User: The target is ribosome-binding factor A from Bacillota, a protein that helps the small ribosomal subunit mature. Where does my antibody Fv sit on it?

Target: MSIKQERLNQIIFKEVSEIIQFSLKDPNIGFVTITDVQVTNDYSYATIYVSFLGKQERNEAGIKALNHGKGFIRSELAKKLTIRKVPELLFKLDETLTKSRKIDAILQEIKKDDK

Starting design: VH: QVQLVQSGAEVKKPGASVKVSCKASGYTIELYAMHWVRQAPGQGLEWMGTILPFIGKANYAQKFQGRVSMTRDTSTSTVYMELSSLRYEDTAVYYCARGTGPGFYVGSSTGRRRLDYWGQGTLVTVSS VL: QSVLTQPASVSGSPGQSITISCTGTSSDIGFFDSVSWYQQHPGKAPKLMIYEVSKRPSGVSSRFSGSKSGNTASLTISGLQAEDEADYYCFSMRGIFTFVFGGGTKLTVL

A model of the two together, with the target as the first chain:
Amino acid sequence: MSIKQERLNQIIFKEVSEIIQFSLKDPNIGFVTITDVQVTNDYSYATIYVSFLGKQERNEAGIKALNHGKGFIRSELAKKLTIRKVPELLFKLDETLTKSRKIDAILQEIKKDDK
Amino acid sequence: QVQLVQSGAEVKKPGASVKVSCKASGYTIELYAMHWVRQAPGQGLEWMGTILPFIGKANYAQKFQGRVSMTRDTSTSTVYMELSSLRYEDTAVYYCARGTGPGFYVGSSTGRRRLDYWGQGTLVTVSS
Amino acid sequence: QSVLTQPASVSGSPGQSITISCTGTSSDIGFFDSVSWYQQHPGKAPKLMIYEVSKRPSGVSSRFSGSKSGNTASLTISGLQAEDEADYYCFSMRGIFTFVFGGGTKLTVL
Repeated sequence: MSIKQERLNQIIFKEVSEIIQFSLKDPNIGFVTITDVQVTNDYSYATIYVSFLGKQERNEAGIKALNHGKGFIRSELAKKLTIRKVPELLFKLDETLTKSRKIDAILQEIKKDDK
Repeated sequence: QVQLVQSGAEVKKPGASVKVSCKASGYTIELYAMHWVRQAPGQGLEWMGTILPFIGKANYAQKFQGRVSMTRDTSTSTVYMELSSLRYEDTAVYYCARGTGPGFYVGSSTGRRRLDYWGQGTLVTVSS
Repeated sequence: QSVLTQPASVSGSPGQSITISCTGTSSDIGFFDSVSWYQQHPGKAPKLMIYEVSKRPSGVSSRFSGSKSGNTASLTISGLQAEDEADYYCFSMRGIFTFVFGGGTKLTVL
């Protein structure tokens, strides 16, 4: 991976996190963590790996919601980038990770904090 | 009443391993990151790595790749740092510190980037 | 792997203002707005003083302020007091879940 690709991965990580958190107004996404970003050598595509706080059905709904909104996210990203070609975005679940067994208790805690 | 309580001081020989625990209370550890930071005598703070307790993913400083392992047990709200192949220069106080993970809830102000609560530190001495 | 560059020491007299610099690169300080500052008295765990470049947590004196320009962050302590004598560290994101401390600055109050 080139230094330029690595730099773009970090830019996408930062900017997409902020866009999802503050600009994408879709509560169906839930609690999300970006775990990795991989842009192709020609900068045509960026795969954004994510994990959600939830059970399998919730996680699948979250990834569908993110991919449904990827056009909006890419448009917002384009406003912040100075490069001529903004990659197409693809959100994928990071399926290699072991998740907490306390999912229900955590979701209850979030609902109280969210009011 | 967020509190991070670490395991006690340890004396180890060169080549051994040490595993330091950090038990959290007063908050839900899955919603935050946990960092490990060490400080050798008379030296500055050195970031060793970060674990996300919800998903068990850890990222390590390059210096420690291959020698450090960070794990967690969410049922006991405890995170662990294990450092192997110990050398004399690994003599240090090891801290756990709660940080903001990159996880966030859409529309929330969570995720403020800081190390706001620190454990008391664990002295690890490597001597023959 | 390089640490963020801080001066090894700074000094000032009571009532003066001092500034501690923290210089990184366009990949850490110049890119992320994540700089935080920690005060450490001898034998104690570090204490958070400033986060996200310029924000001050509850309970931290308004004499402490932070800023950045380009690749350099700054901690300013106005109205210097004896209890401000301590070591100070900057801390920043450097990548996806990767971080770095500055080398530390010993502040002496004369």

Advisor: Numbering each chain sequentially, the heavy chain covers the target strand around Thr33, nearby Gln21 and the helix around Ile106. The light chain meets the helix bearing Phe13 and Lys14. All structures and binding effects here are predicted by computation, not measured.

User: The first candidate changes light-chain phenylalanine 99 to tyrosine, at a CDR-L3 position with no steady target contact. Is that likely to strengthen binding?

Advisor: Yes, likely, and the mutation is carried forward. Tyr99 makes no steady contact either, and heavy-chain Thr28 stops touching target Ile106. The contacts don't explain the gain.

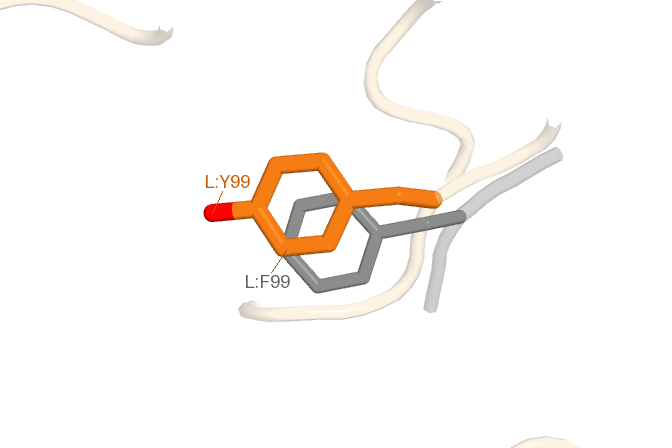
Light-chain phenylalanine 99 to tyrosine, old side chain gray and new orange, with no target residue (blue elsewhere) close enough to draw. The close-ups each come from a single predicted structure, whose polar contacts are dashed; the text goes by what most predictions agree on, which may be fewer bonds.

User: Light-chain Gly95 in CDR-L3 grazes target Gln10. Estimate whether glycine 95 to threonine improves, impairs or maintains binding.

Advisor: It likely maintains binding, so glycine stays. Thr95 and light-chain Ile96 now rest against Gln10, while target Phe13 trades light-chain Met93 for Phe97. This rearrangement apparently brings no net benefit.

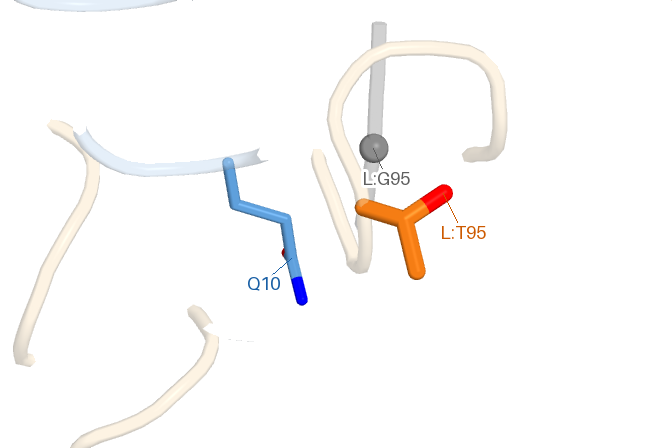
Light-chain glycine 95 to threonine, with target Gln10.

User: Heavy-chain Gly103 in CDR-H3 lightly touches target Phe31, Val32 and Thr33. Should I expect glycine 103 to aspartate to boost binding?

Advisor: No, expect little change, and it isn't adopted. Asp103 makes a backbone hydrogen bond to Thr33, while heavy-chain Phe104 leaves target Ser17 and Ile20 for Thr33 and Leu53. Gains and losses may cancel.

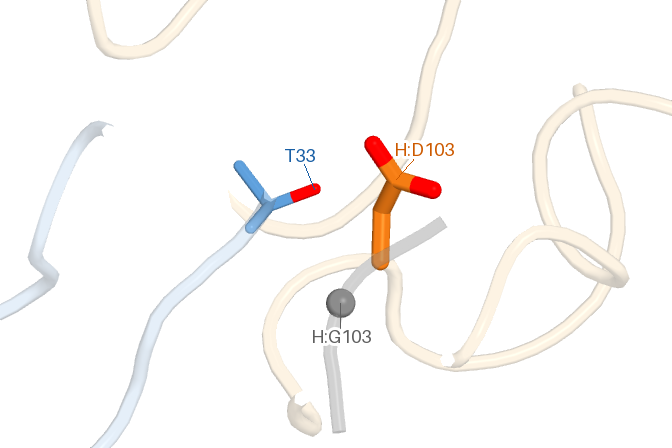
Heavy-chain glycine 103 to aspartate beside target Thr33, with the old binder laid onto the new pose.

User: Heavy-chain Arg113 in CDR-H3 has no lasting target contact. Give me a call on arginine 113 to methionine: keep, cut or indifferent?

Advisor: Indifferent; predicted binding is flat, so arginine remains. Met113 doesn't engage the target either, suggesting that this charge matters little to the interface.

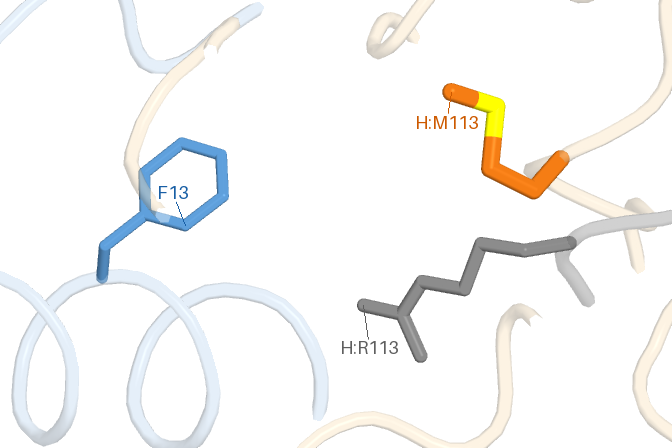
Heavy-chain arginine 113 to methionine, with target Phe13.

User: Heavy-chain Gly56 in CDR-H2 also lacks a steady contact. For glycine 56 to lysine, which way does binding move, if at all?

Advisor: Neither way, by prediction, and glycine is retained. The pose shifts and Lys56 forms a backbone hydrogen bond to target Glu95, but heavy-chain Lys57 loses its bond to the target's Thr35 backbone. That may be an even trade.

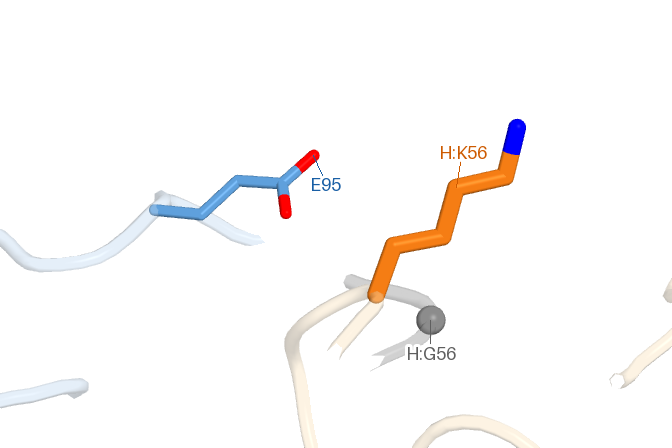
Heavy-chain glycine 56 to lysine near target Glu95, with the old binder overlaid on the new pose.

User: Heavy-chain Gly107 in CDR-H3 shares a backbone-to-backbone hydrogen bond with target Gln21. Is glycine 107 to tyrosine likely to strengthen binding?

Advisor: No, it is probably neutral, leaving the best design so far unchanged. Tyr107 lies against Gln21 in place of that bond, and the pose shifts, parting heavy-chain Pro102 from target Thr33. The ring seems only to make up for what it displaces.

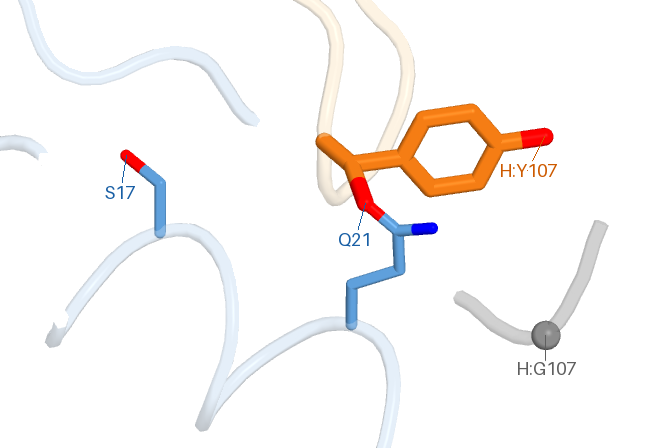
Heavy-chain glycine 107 to tyrosine by target Ser17 and Gln21, with the old binder laid onto the new pose.

User: Heavy-chain Lys57 in CDR-H2 hydrogen-bonds to the target's Thr35 backbone and forms a salt bridge with its Asp94. Would you estimate that lysine 57 to tryptophan improves, impairs or maintains binding?

Advisor: It likely impairs binding severely, so lysine stays. No reliable pose emerges from which to read contacts. Tryptophan cannot form the salt bridge, and its rigid bulk may not fit where a flexible lysine does. Losing the Thr35 bond alone is an unlikely cause, since neutral candidates lose it too.

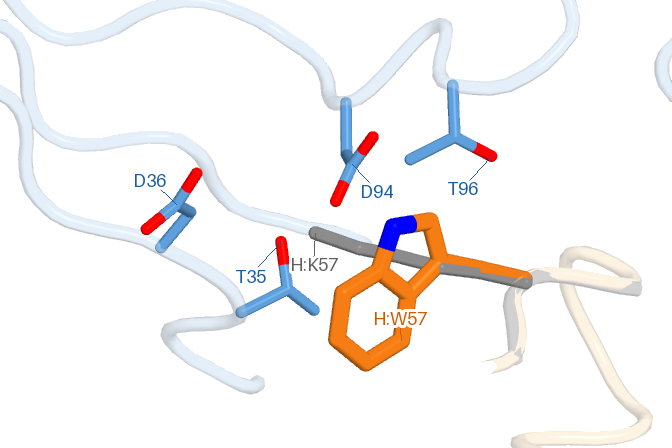
Heavy-chain lysine 57 to tryptophan, laid onto the earlier design's pose, with target Thr35, Asp36, Asp94 and Thr96.

User: Light-chain Arg94 in CDR-L3 just brushes target Gln10. Should I expect a boost from arginine 94 to lysine?

Advisor: No, expect no change, and arginine is kept. Lys94 preserves both the positive charge and the glancing contact, so the target probably sees little difference.

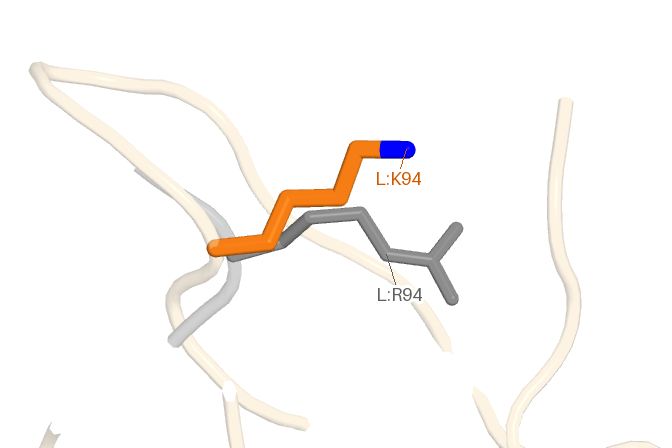
Light-chain arginine 94 to lysine, with no target residue near enough to draw.

User: Heavy-chain Val106 in CDR-H3 rests against target Ile29. What's your call on valine 106 to proline: keep, cut or indifferent?

Advisor: Keep; predicted binding improves, making this the best design so far. Pro106 holds on to Ile29 and also reaches target Ile20, Lys25 and Asp26, though the heavy-chain Lys57 bond to Thr35 drops out. The compact ring probably fits this target loop more snugly, and may steady CDR-H3 by restricting its backbone.

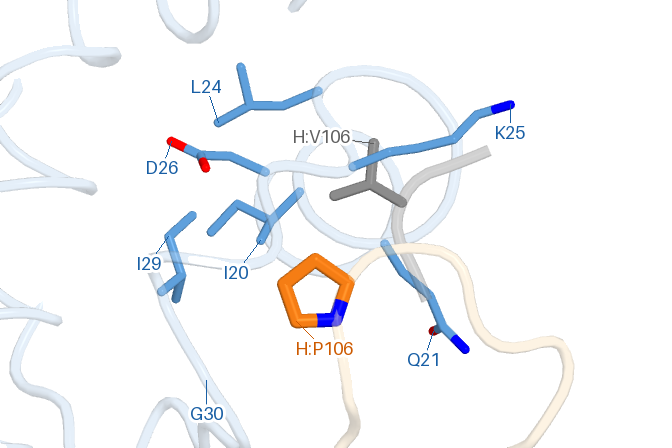
Heavy-chain valine 106 to proline, among target residues including Ile20, Lys25, Asp26 and Ile29.

User: Heavy-chain Phe104 in CDR-H3 nestles against target Ser17, Ile20, Gln21 and Val32, and its backbone hydrogen-bonds to that of Val32. For phenylalanine 104 to serine, indicate the direction of any change.

Advisor: Downward: predicted binding deteriorates sharply, and phenylalanine stays. This candidate cannot be placed on the target with confidence. Small, polar serine presumably leaves the partly hydrophobic patch between helix and strand unfilled.

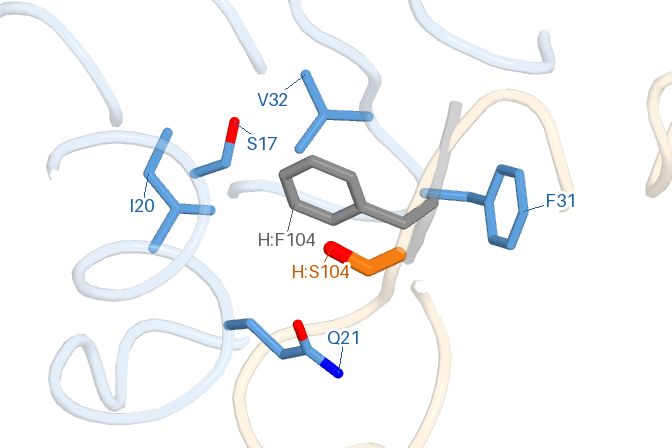
Heavy-chain phenylalanine 104 to serine, with target Ser17, Ile20, Gln21, Phe31 and Val32.

User: Heavy-chain Gly103 still only skims target Phe31, Val32 and Thr33. Is glycine 103 to phenylalanine likely to strengthen binding?

Advisor: Yes, likely, and it becomes the best design so far. Phe103 presses against those residues and extends to target Ser51, Phe52 and Leu53. Nearby, heavy-chain Pro102 swaps its packing against Thr33 for a backbone hydrogen bond, and heavy-chain Tyr105 exchanges target Ile110 for Pro27. The ring probably covers a largely nonpolar surface that glycine cannot reach and aspartate does not suit.

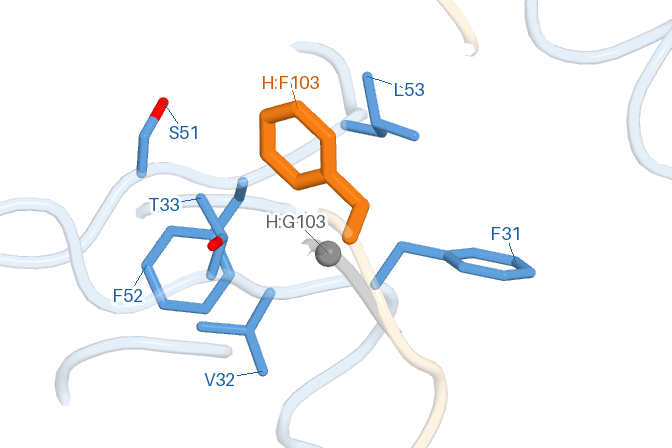
Heavy-chain glycine 103 to phenylalanine, with target Phe31, Val32, Thr33, Ser51, Phe52 and Leu53.

User: With that ring spanning the target's Phe31 and Phe52 segments, estimate the effect of heavy-chain phenylalanine 103 to aspartate.

Advisor: It likely impairs binding greatly, so Phe103 remains. Asp103 merely grazes target Gln21, and heavy-chain Phe104 comes away from Ile20 and Gln21. Aspartate roughly matches glycine in the earlier comparison, so the drop here probably owes much to losing the ring.

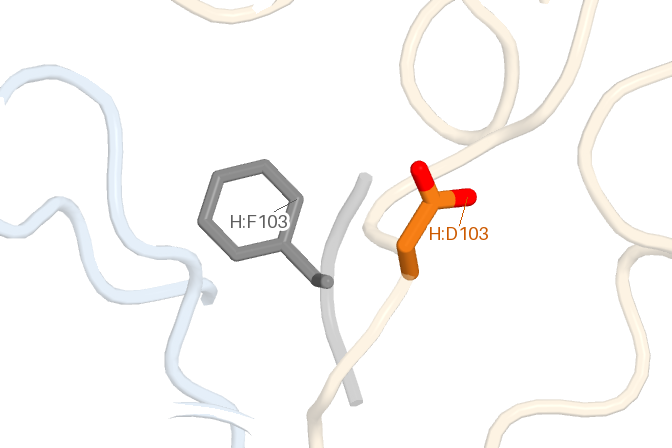
Heavy-chain phenylalanine 103 to aspartate, with the old binder laid onto the new pose and no target residue close enough to draw.

User: Heavy-chain Phe104 still contacts target Ser17, Ile20, Gln21 and Val32. Should I expect phenylalanine 104 to isoleucine to boost binding?

Advisor: No, expect a decline, though a smaller one than with serine, and the mutation is dropped. Ile104 keeps the same partners and the Val32 backbone bond, while heavy-chain Phe103 loses target Ser51. A branched hydrophobic side chain seems to fill this space less completely than a broad ring.

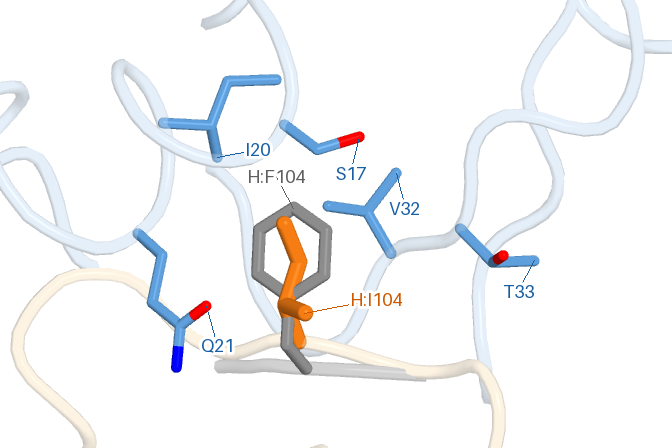
Heavy-chain phenylalanine 104 to isoleucine, with target Ser17, Ile20, Gln21, Val32 and Thr33.

User: Heavy-chain Tyr105 in CDR-H3 lies against target Pro27, Gly30 and Phe31. For tyrosine 105 to phenylalanine: keep, cut or indifferent?

Advisor: Indifferent; modelled binding is flat, so tyrosine stays. Phe105 touches the same residues, suggesting that the hydroxyl adds little.

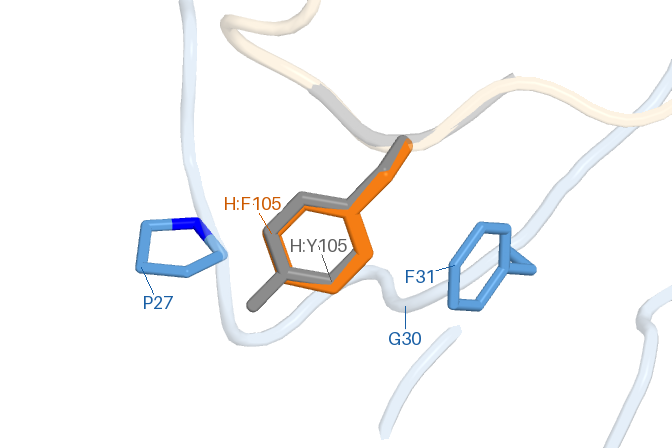
Heavy-chain tyrosine 105 to phenylalanine, with target Pro27, Gly30 and Phe31.

User: Which design is best overall?

Advisor: The one combining light-chain phenylalanine 99 to tyrosine with heavy-chain valine 106 to proline and glycine 103 to phenylalanine. It is predicted to bind far better than the start, with a confidently modelled interface.

Final design: VH: QVQLVQSGAEVKKPGASVKVSCKASGYTIELYAMHWVRQAPGQGLEWMGTILPFIGKANYAQKFQGRVSMTRDTSTSTVYMELSSLRYEDTAVYYCARGTGPFFYPGSSTGRRRLDYWGQGTLVTVSS VL: QSVLTQPASVSGSPGQSITISCTGTSSDIGFFDSVSWYQQHPGKAPKLMIYEVSKRPSGVSSRFSGSKSGNTASLTISGLQAEDEADYYCFSMRGIFTYVFGGGTKLTVL

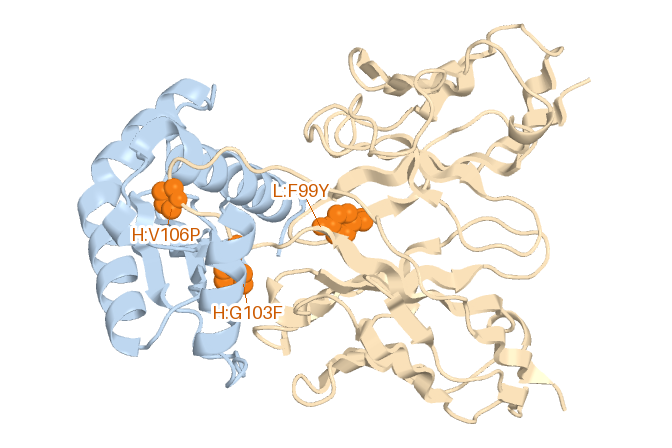
The whole final complex, target pale blue and binder pale orange, with side chains that differ from the start as orange spheres.

User: What does this target want from a binder?

Advisor: The predictions favor a run of ring-shaped side chains in heavy-chain CDR-H3: phenylalanine at 103 across target Phe31 and Leu53, phenylalanine at 104 against Ile20 and Val32, tyrosine or phenylalanine at 105 by Pro27, and proline at 106 by Ile29. Backbone hydrogen bonds to target Gln21, Val32 and Thr33 flank this packing.

They also favor keeping heavy-chain Lys57, which in the final model pairs with target Asp94 and again bonds to Thr35. Light-chain Tyr99 is preferred for no evident reason. Heavy-chain Glu30 pairs with target Lys102, heavy-chain Phe54 meets target Ile103 and Ile106, and hydrophobic CDR-L3 residues cover target Phe13, though no candidate mutates these directly.

The predictions argue against serine or isoleucine at heavy-chain 104, giving up the ring at 103, and tryptophan at 57. They show little gain from new contacts that come at the cost of existing ones.